# Minibinder design against a C-type lectin domain-containing protein from Otophysi

Target sequence: MESRILWKSLVSINYTMNANEFTSTQTKNTNNARGWLYFRSSFYYISAEKKNWDDSRQYCRERGADLVIINSREEQEFLANVVGSIKGIIAWIGLTDRHTEGRWKWVDGSALITGYWGDGEPNDTGEEDCVEFYPVNKKWNDRQCSATDQWICEKSAA

Starting minibinder: MLIHINVQVYRNEDGEQVETAAVAVERNGEIEHYFFYEFDDMEQAKADIRQDLADIGLGQYAERVIAVVERLVAEAKAEFAALQ

Folding the sequences together gives this model.
């Protein structure tokens, strides 16, 4: 059931041309968005692969981006709708308290102000935790940073 | 040099169908230019693509990029409609 709803929410088509040889490739991804999505001045990339939090962040940074920062209700709802349309994906976001126990910070160093935590809120036991977006219930969960998930990159459109 | 074109069709939280394109220029494994278009008006989007590519010295590719964007938008819209 969930996968059929996900299929109705997004179509993404990528095309690459090699300017030197008039060759091209086209891929279609209706189950696993591989291109960059645009929303309100940012581009978002949703991975097809799984990596731990650090490797996921590195993937984003190698591409001029970082793990996603969710700093508005509109952004949260956009991602929940789009990511939730993809076969029950669970994805790393750019939030962690590893550097200062109990203090959640985004990858740009800014402090968490409004969180969209699932039932039981973040566990503040002092463990180093990373945050995953759990789109089935449109909420965030904390998880060990060494676990593997898909991930969401974000970069400014400007 | 590679020119990447991505087209997406999805439904936003307000229930509106959104149609977008992104054009990225890659050299030596790095994205050097990235342009994004949202389609309220396809003729305006084409004009913007022409200007953006001309601004970076790639105007000779503009009509090919536009043709691909138009085709992919049409394909994505048709596939999106079929999924509903």
């Amino acid at each position: 059931m969930e996968s059929r709803i996900l299929w109705k929410s997004l179509v993404s088509i990528n095309y690459t041309m090699n300017a030197n040889e008039f060759t091209s490739t086209q891929t279609k991804n209706t189950n696993n968005a591989r291109g960059w999505l645009y929303f309100r001045s940012s581009f978002y990339y949703i991975s097809a692969e799984k990596k731990n939090w650090d490797d996921s962040r590195q993937y984003c940074r190698e591409r001029g981006a970082d793990l996603v920062i969710i700093n508005s209700r509109e952004e949260q709802e956009f991602l929940a709708n789009v990511v939730g349309s993809i076969k029950g994906i669970i994805a790393w976001i750019g939030l962690t308290d590893r550097h200062t126990e109990g203090r959640w910070k985004w990858v740009d160093g800014s402090a968490l102000i409004t969180g969209y935590w699932g039932d039981g809120e973040p566990n503040d036991t002092g463990e180093e935790d990373c945050v995953e977006f759990y789109p089935v219930n449109k909420k965030w969960n904390d998880r060990q940073c060494s676990a593997t998930d898909q991930w969401i990159c974000e970069k400014s459109a400007a | 040099m590679l020119i990447h074109i991505n087209v997406q069709v999805y439904r936003n939280e307000d229930g509106e169908q959104v149609e977008t394109a992104a054009v990225a220029v890659e050299r030596n494994g790095e994205i050097e230019h990235y342009f994004f278009y949202e389609f309220d008006d396809m003729e305006q989007a084409k004009a913007d693509i022409r200007q953006d590519l001309a601004d970076i010295g790639l105007g000779q590719y503009a009509e090919r990029v536009i043709a691909v964007v138009e085709r992919l938008v049409a394909e994505a819209k048709a596939e999106f409609a079929a999924l509903q």

All structures and binding effects described here were computed, and none was measured.

## 1. L2K/Y34F/F36Y

The binder mutations L2K/Y34F/F36Y, in its first and third strands, were computed to be neutral. Neither the starting design nor this candidate could be placed reliably on the target, so there were no contacts to interpret. The starting design remained the current lead.

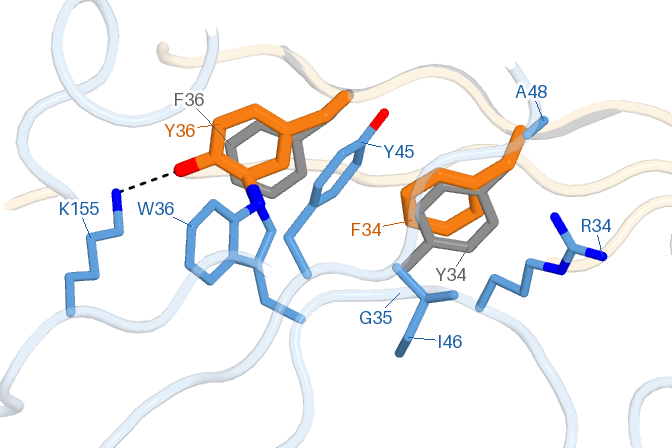
Y34F/F36Y near target W36, Y45 and I46, with the old binder laid onto the new pose, old side chains gray, new ones orange and target residues blue. Throughout, dashed lines are the polar contacts of just the one model drawn; the text goes by what most predictions agree on, which may be fewer bonds.

## 2. E13D

E13D made no appreciable computed difference. It shortened an acidic side chain in a binder loop while preserving the charge. The binding mode stayed uncertain, and the mutation was not kept.

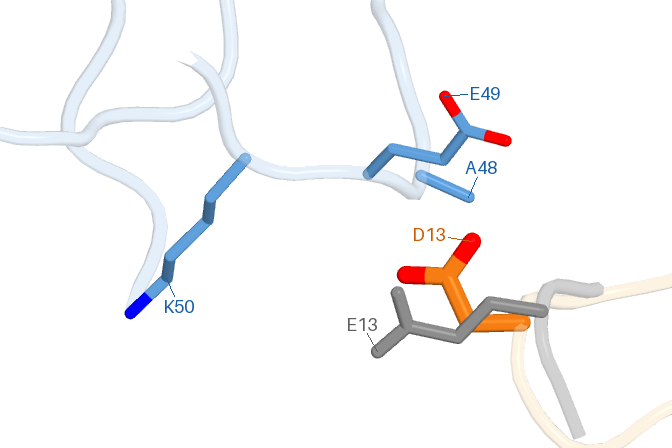
E13D near target A48, E49 and K50, with the old binder overlaid on the new pose.

## 3. F36Y

On its own, F36Y was computed to be favorable, and it became the current lead. The model now had a well-defined complex, with this third-strand tyrosine against target Y38, F39 and R40. An aromatic ring with a polar tip plausibly suited that mixed aromatic and charged patch, although no hydrogen bond explained the hydroxyl's benefit. The same mutation had not helped in candidate 1, suggesting that L2K, Y34F or both had offset it.

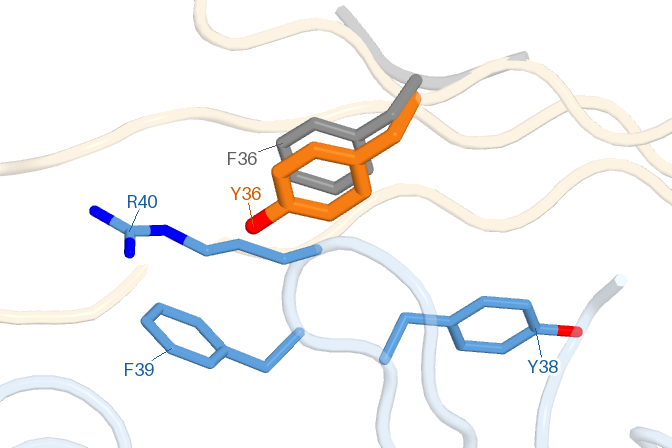
F36Y beside target Y38, F39 and R40, with the old binder overlaid on the new pose.

## 4. H4L/Y10W/E13D

The combination H4L/Y10W/E13D was computed to be favorable and was carried forward. In the binder's first strand, L4 still touched target T16 but gave up the histidine's hydrogen bond. W10 retained the tyrosine's contacts with target L10, F78 and V82 and added N81, its larger ring perhaps covering this mostly hydrophobic patch better.

Binder E13 had only grazed target E77 and N81. D13 formed a salt bridge with target K138, a hydrogen bond to N81 and a backbone hydrogen bond to E77, despite lying near E77's like charge. No mutation could be credited individually, and E13D alone had done nothing for the starting design.

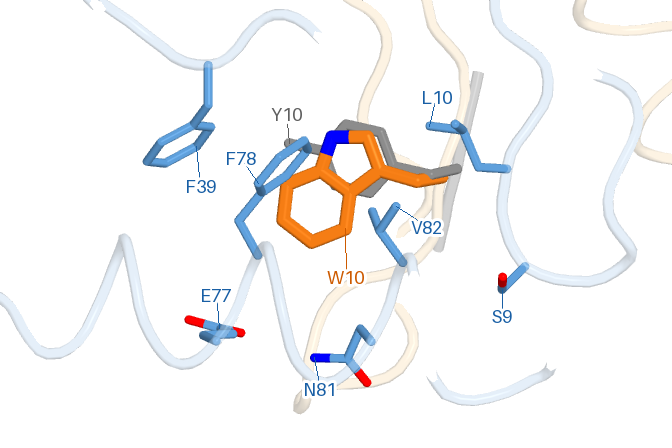
Y10W among target L10, F39, F78, N81 and V82.

## 5. W10F/Y34D/A76L

W10F/Y34D/A76L was computed to be strongly unfavorable and was discarded. The complex was no longer reliably predicted. W10F shrank the ring over target L10, F78 and V82, while A76L added bulk where the binder's second helix met target V11. Y34D removed a ring that had rested on target Y38, F43 and A157 and hydrogen-bonded to the R40 backbone. Lost aromatic coverage or crowding could each have been responsible.

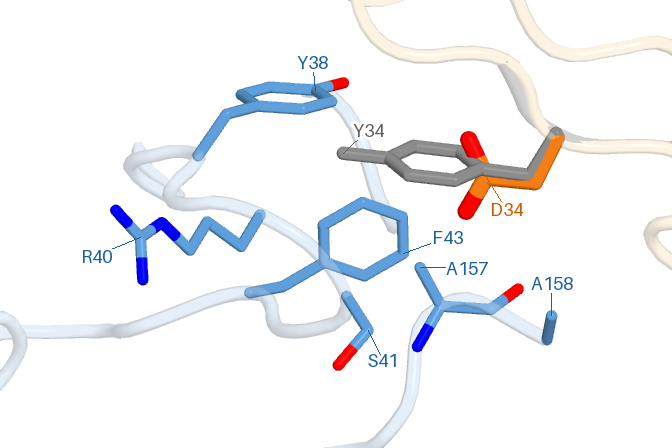
Y34D near target Y38, R40, F43 and A157, with the variant laid onto the earlier pose.

## 6. Q8E/V9R/A74E

Next came Q8E/V9R/A74E, computed to be markedly unfavorable. The candidate lacked a dependable binding mode and was dropped. Binder Q8 had hydrogen-bonded to target S12 and the Y38 backbone, and glutamate could not replace the amide as a donor. Binder V9 had paired backbone to backbone with target V11, an arrangement that a long, charged arginine may have disturbed. Binder A74 had made no persistent target contact.

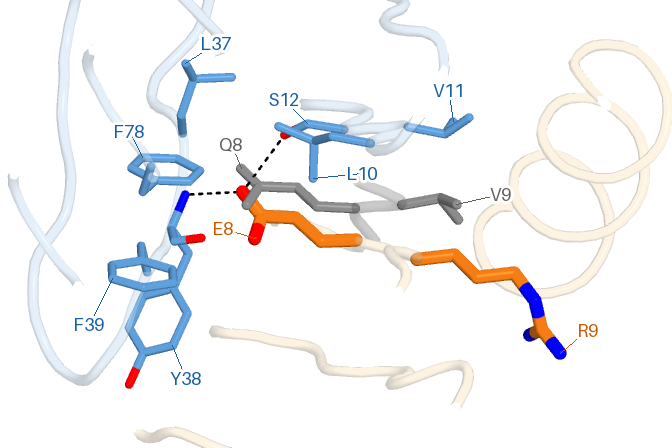
Q8E/V9R near target L10, V11, S12 and Y38.

## 7. N6F

The computed effect of N6F was neutral, leaving the current lead unchanged. This first-strand asparagine had hydrogen-bonded to target S12 and N14 and touched Y38. Phenylalanine instead lay against target N14, Y38 and F43, with a backbone hydrogen bond to Y38. Binder Q8 and T20 gained hydrogen bonds to that same tyrosine, while binder Y34 lost touch with it. The gains apparently balanced the losses.

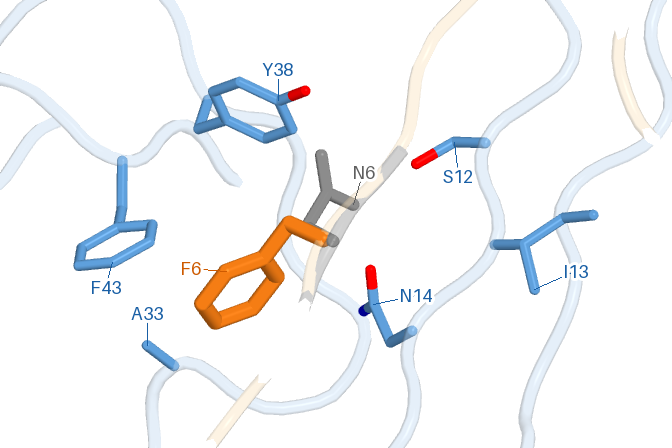
N6F among target S12, N14, Y38 and F43.

## 8. R11Y/E26Q/E79W

A large unfavorable effect was computed for R11Y/E26Q/E79W, which was rejected. Its position on the target became uncertain. Binder R11 had only brushed target S9 and N81, and binder E26 had touched T30. Binder E79, in the second helix, had formed a salt bridge with target R4 and contacted L6 and V11. Tryptophan removed that charge and may have been too large, but the other mutations could also have contributed.

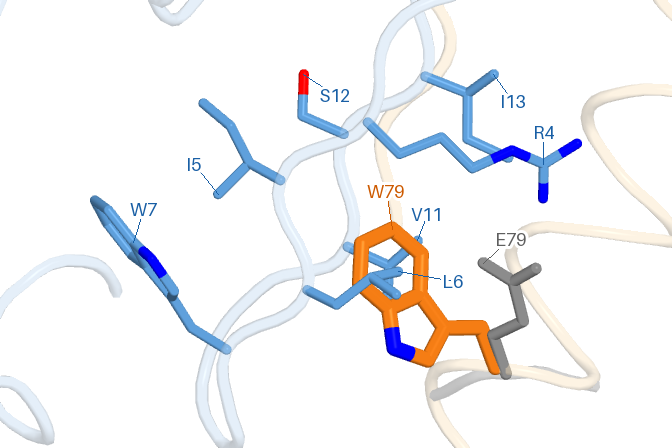
E79W near target R4, L6 and V11, with the variant superimposed on the earlier pose.

## 9. Y61W

Y61W was computed to be neither favorable nor unfavorable and was not adopted. The tyrosine, in the binder's second helix, had rested against target A19. Tryptophan reached M17 as well, and binder L2 picked up target T27. Extra contact at this end of the interface brought no predicted advantage.

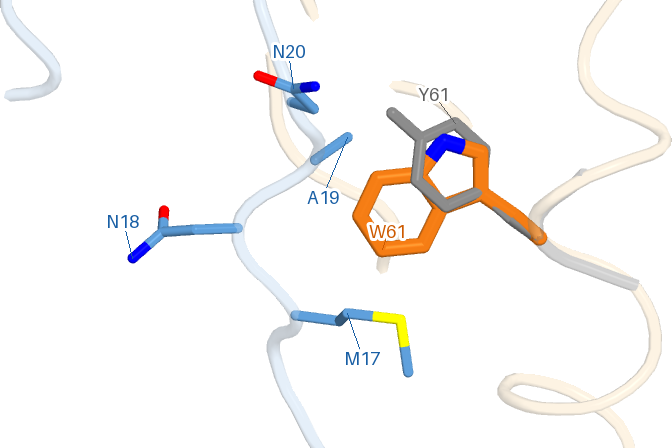
Y61W beside target M17 and A19.

## 10. A22G/G29H/A76V

For A22G/G29H/A76V the computed effect was unfavorable, so the current lead stood. Removing the methyl group at binder position 22 left little contact with target Y38, and H29 lost the glycine's marginal contact with target T30. V76 reached target I13 in addition to V11, and binder V9 gained side contact with V11. Glycine in the second strand, or its removal from the following loop, may have cost more than these additions returned.

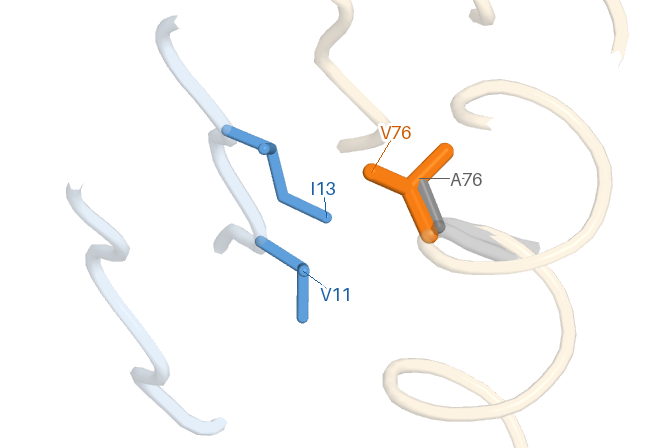
A76V beside target V11 and I13.

## 11. R11Q/Y34W/E38R

R11Q/Y34W/E38R proved strongly unfavorable in the computation and was set aside. No trustworthy complex emerged. Binder E38 had formed a salt bridge with target R40, so arginine probably turned attraction into repulsion. Y34W removed the hydroxyl available to the target R40 backbone and enlarged the ring beside Y38 and F43. R11Q altered only a marginal contact, making it a less obvious suspect.

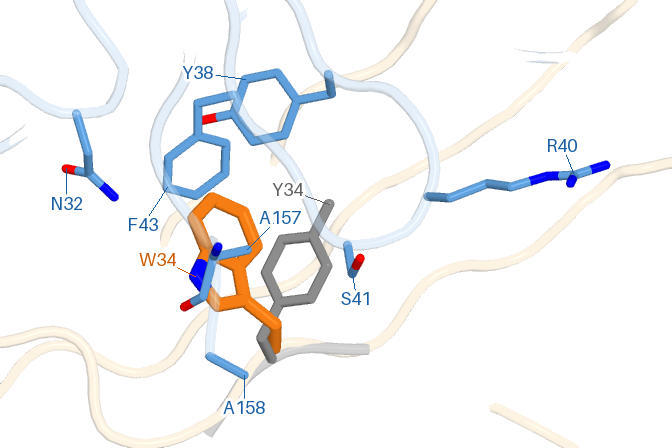
Y34W near target Y38, R40 and F43, with the variant laid onto the earlier pose.

## 12. L58A

The single mutation L58A was computed to be unfavorable and was not kept. Neither residue at this second-helix position contacted the target consistently, so the interface did not explain the result. The leucine may have supported the binder's own fold.

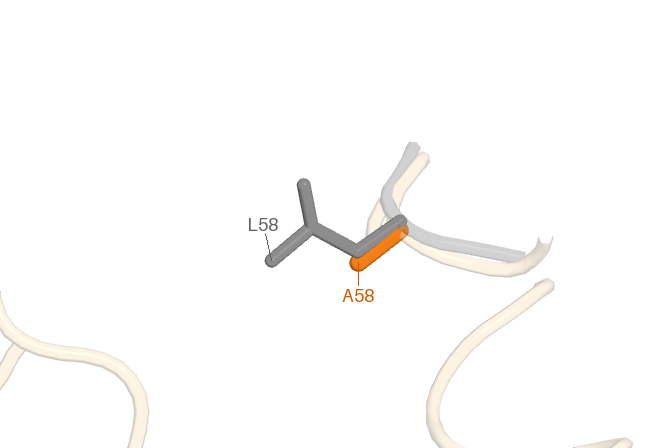
L58A, with no target residue close enough to be drawn.

## 13. N6Y/V7A/E79L

N6Y/V7A/E79L was computed to be favorable and became the current lead. Binder Y6 exchanged the asparagine's hydrogen bonds to target S12 and N14 for contacts spanning N14, A33, Y38 and F43. A7 preserved the backbone pairing with target I13. L79 gave up the salt bridge with target R4 and the contact with L6, but lay against R4 and V11, where leucine plausibly suited the nonpolar parts of those side chains.

Elsewhere, binder W10 reached target F39, and binder Q8 and T20 gained backbone hydrogen bonds to target Y38. Binder I5, Q8 and Y34 lost contact with target Y15, L10 and Y38, respectively. Because N6F had been neutral, an aromatic ring at position 6 seemed insufficient alone, and the benefit could not be assigned to one mutation.

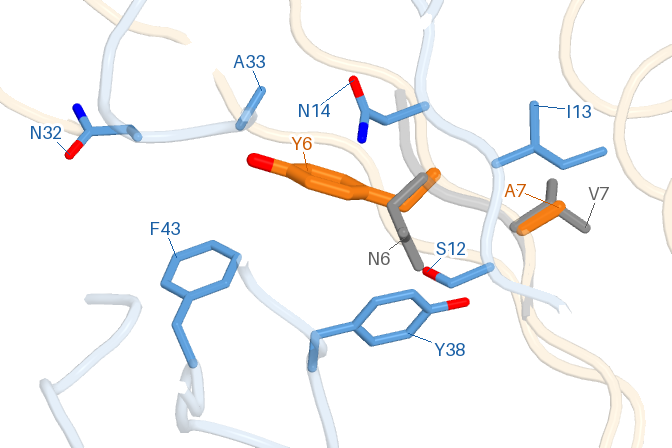
N6Y/V7A near target I13, N14, A33, Y38 and F43.

## 14. E26N/E75Q/A76H

The computed outcome of E26N/E75Q/A76H was sharply unfavorable, and the candidate was dropped. It had no well-defined placement. Binder E26 had hydrogen-bonded to target T30 and N32, which the shorter asparagine might not reach. E75Q removed a salt bridge with target R4, though also a like-charge approach to E2. A76H put a larger, polar ring where alanine had met target I13. Any of these could have contributed.

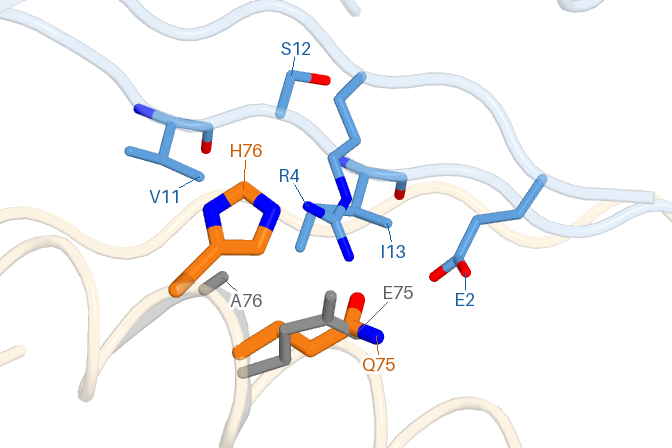
E75Q/A76H near target E2, R4 and I13, with the variant superimposed on the earlier pose.

## 15. Y36F/R71S/E75R

Together, Y36F/R71S/E75R were computed to be unfavorable, and the current lead was retained. Binder F36 still contacted target Y38, F39 and R40, although binder W10 lost F39. S71 lost the arginine's salt bridge with target E2. R75 took over that partner but gave up the glutamate's salt bridge with target R4 and its contact with I13. The result agreed with the earlier preference for Y36, though the rearranged charges could equally have explained it.

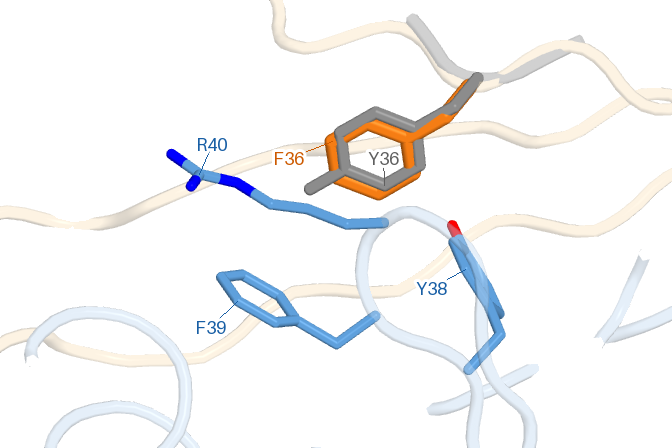
Y36F beside target Y38, F39 and R40.

## 16. A22E

A22E alone was computed to be strongly unfavorable and was rejected. The alanine had sat against target Y38, and with glutamate the model no longer settled on a credible complex. A longer, charged side chain probably did not fit there. Taken with the contact lost by glycine in candidate 10, this suggested a site suited to a small nonpolar group.

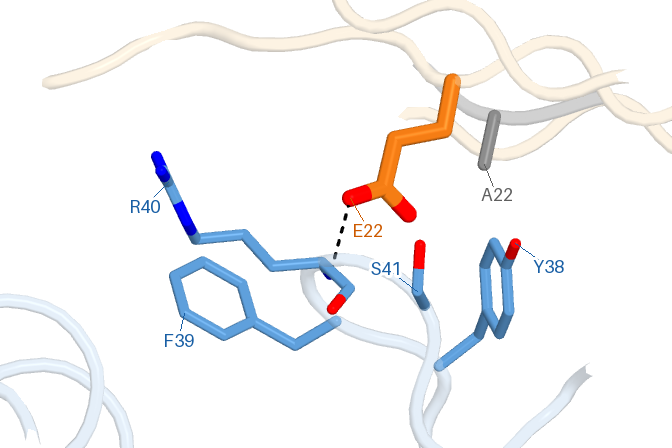
A22E near target Y38, F39 and R40.

## The resulting design

Candidate 13 was the best overall, carrying H4L/N6Y/V7A/Y10W/E13D/F36Y/E79L. It was computed to be far more favorable than the starting design, with a confidently modelled interface.

Final sequence: MLILIYAQVWRNDDGEQVETAAVAVERNGEIEHYFYYEFDDMEQAKADIRQDLADIGLGQYAERVIAVVERLVAEAKALFAALQ

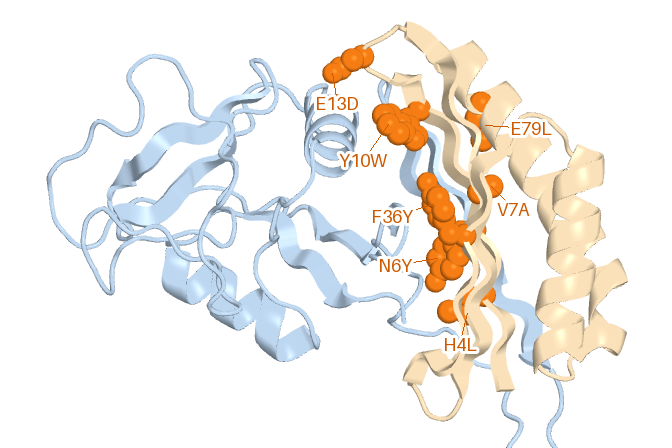
The whole final complex, with the target pale blue, the binder pale orange and side chains that differ from the start as orange spheres.

## What this target wants from a binder

The predictions favored a binder strand paired along the target's strand, with binder M1, I3, I5, A7 and V9 hydrogen-bonded through the backbone to target A19, M17, Y15, I13 and V11. Target Y38 was a second focus, surrounded by binder Y6, Q8, T20, A22 and Y36. Single mutations gave the clearest support to tyrosine at 36 and alanine at 22.

Other preferences rested on combined mutations and were less certain. On the binder, they included tryptophan at 10 over target L10, F39, F78 and V82, aspartate at 13 near target K138, an amide at 8, tyrosine at 6 and 34, and glutamate at 26 beside target T30 and N32. Along the second helix, the models favored a small residue at 76, leucine at 79, and R71 and E75 opposite target E2 and R4.

The predictions argued against glutamate at binder position 22 and against trimming L58, despite its lack of steady contact. More tentatively, they disfavored new charges at 8 and 9, a positive charge at 38 facing target R40, replacement of Y34, larger residues at 76 and tryptophan at 79. Bigger rings at 6 or 61 added contacts without, by themselves, improving predicted binding.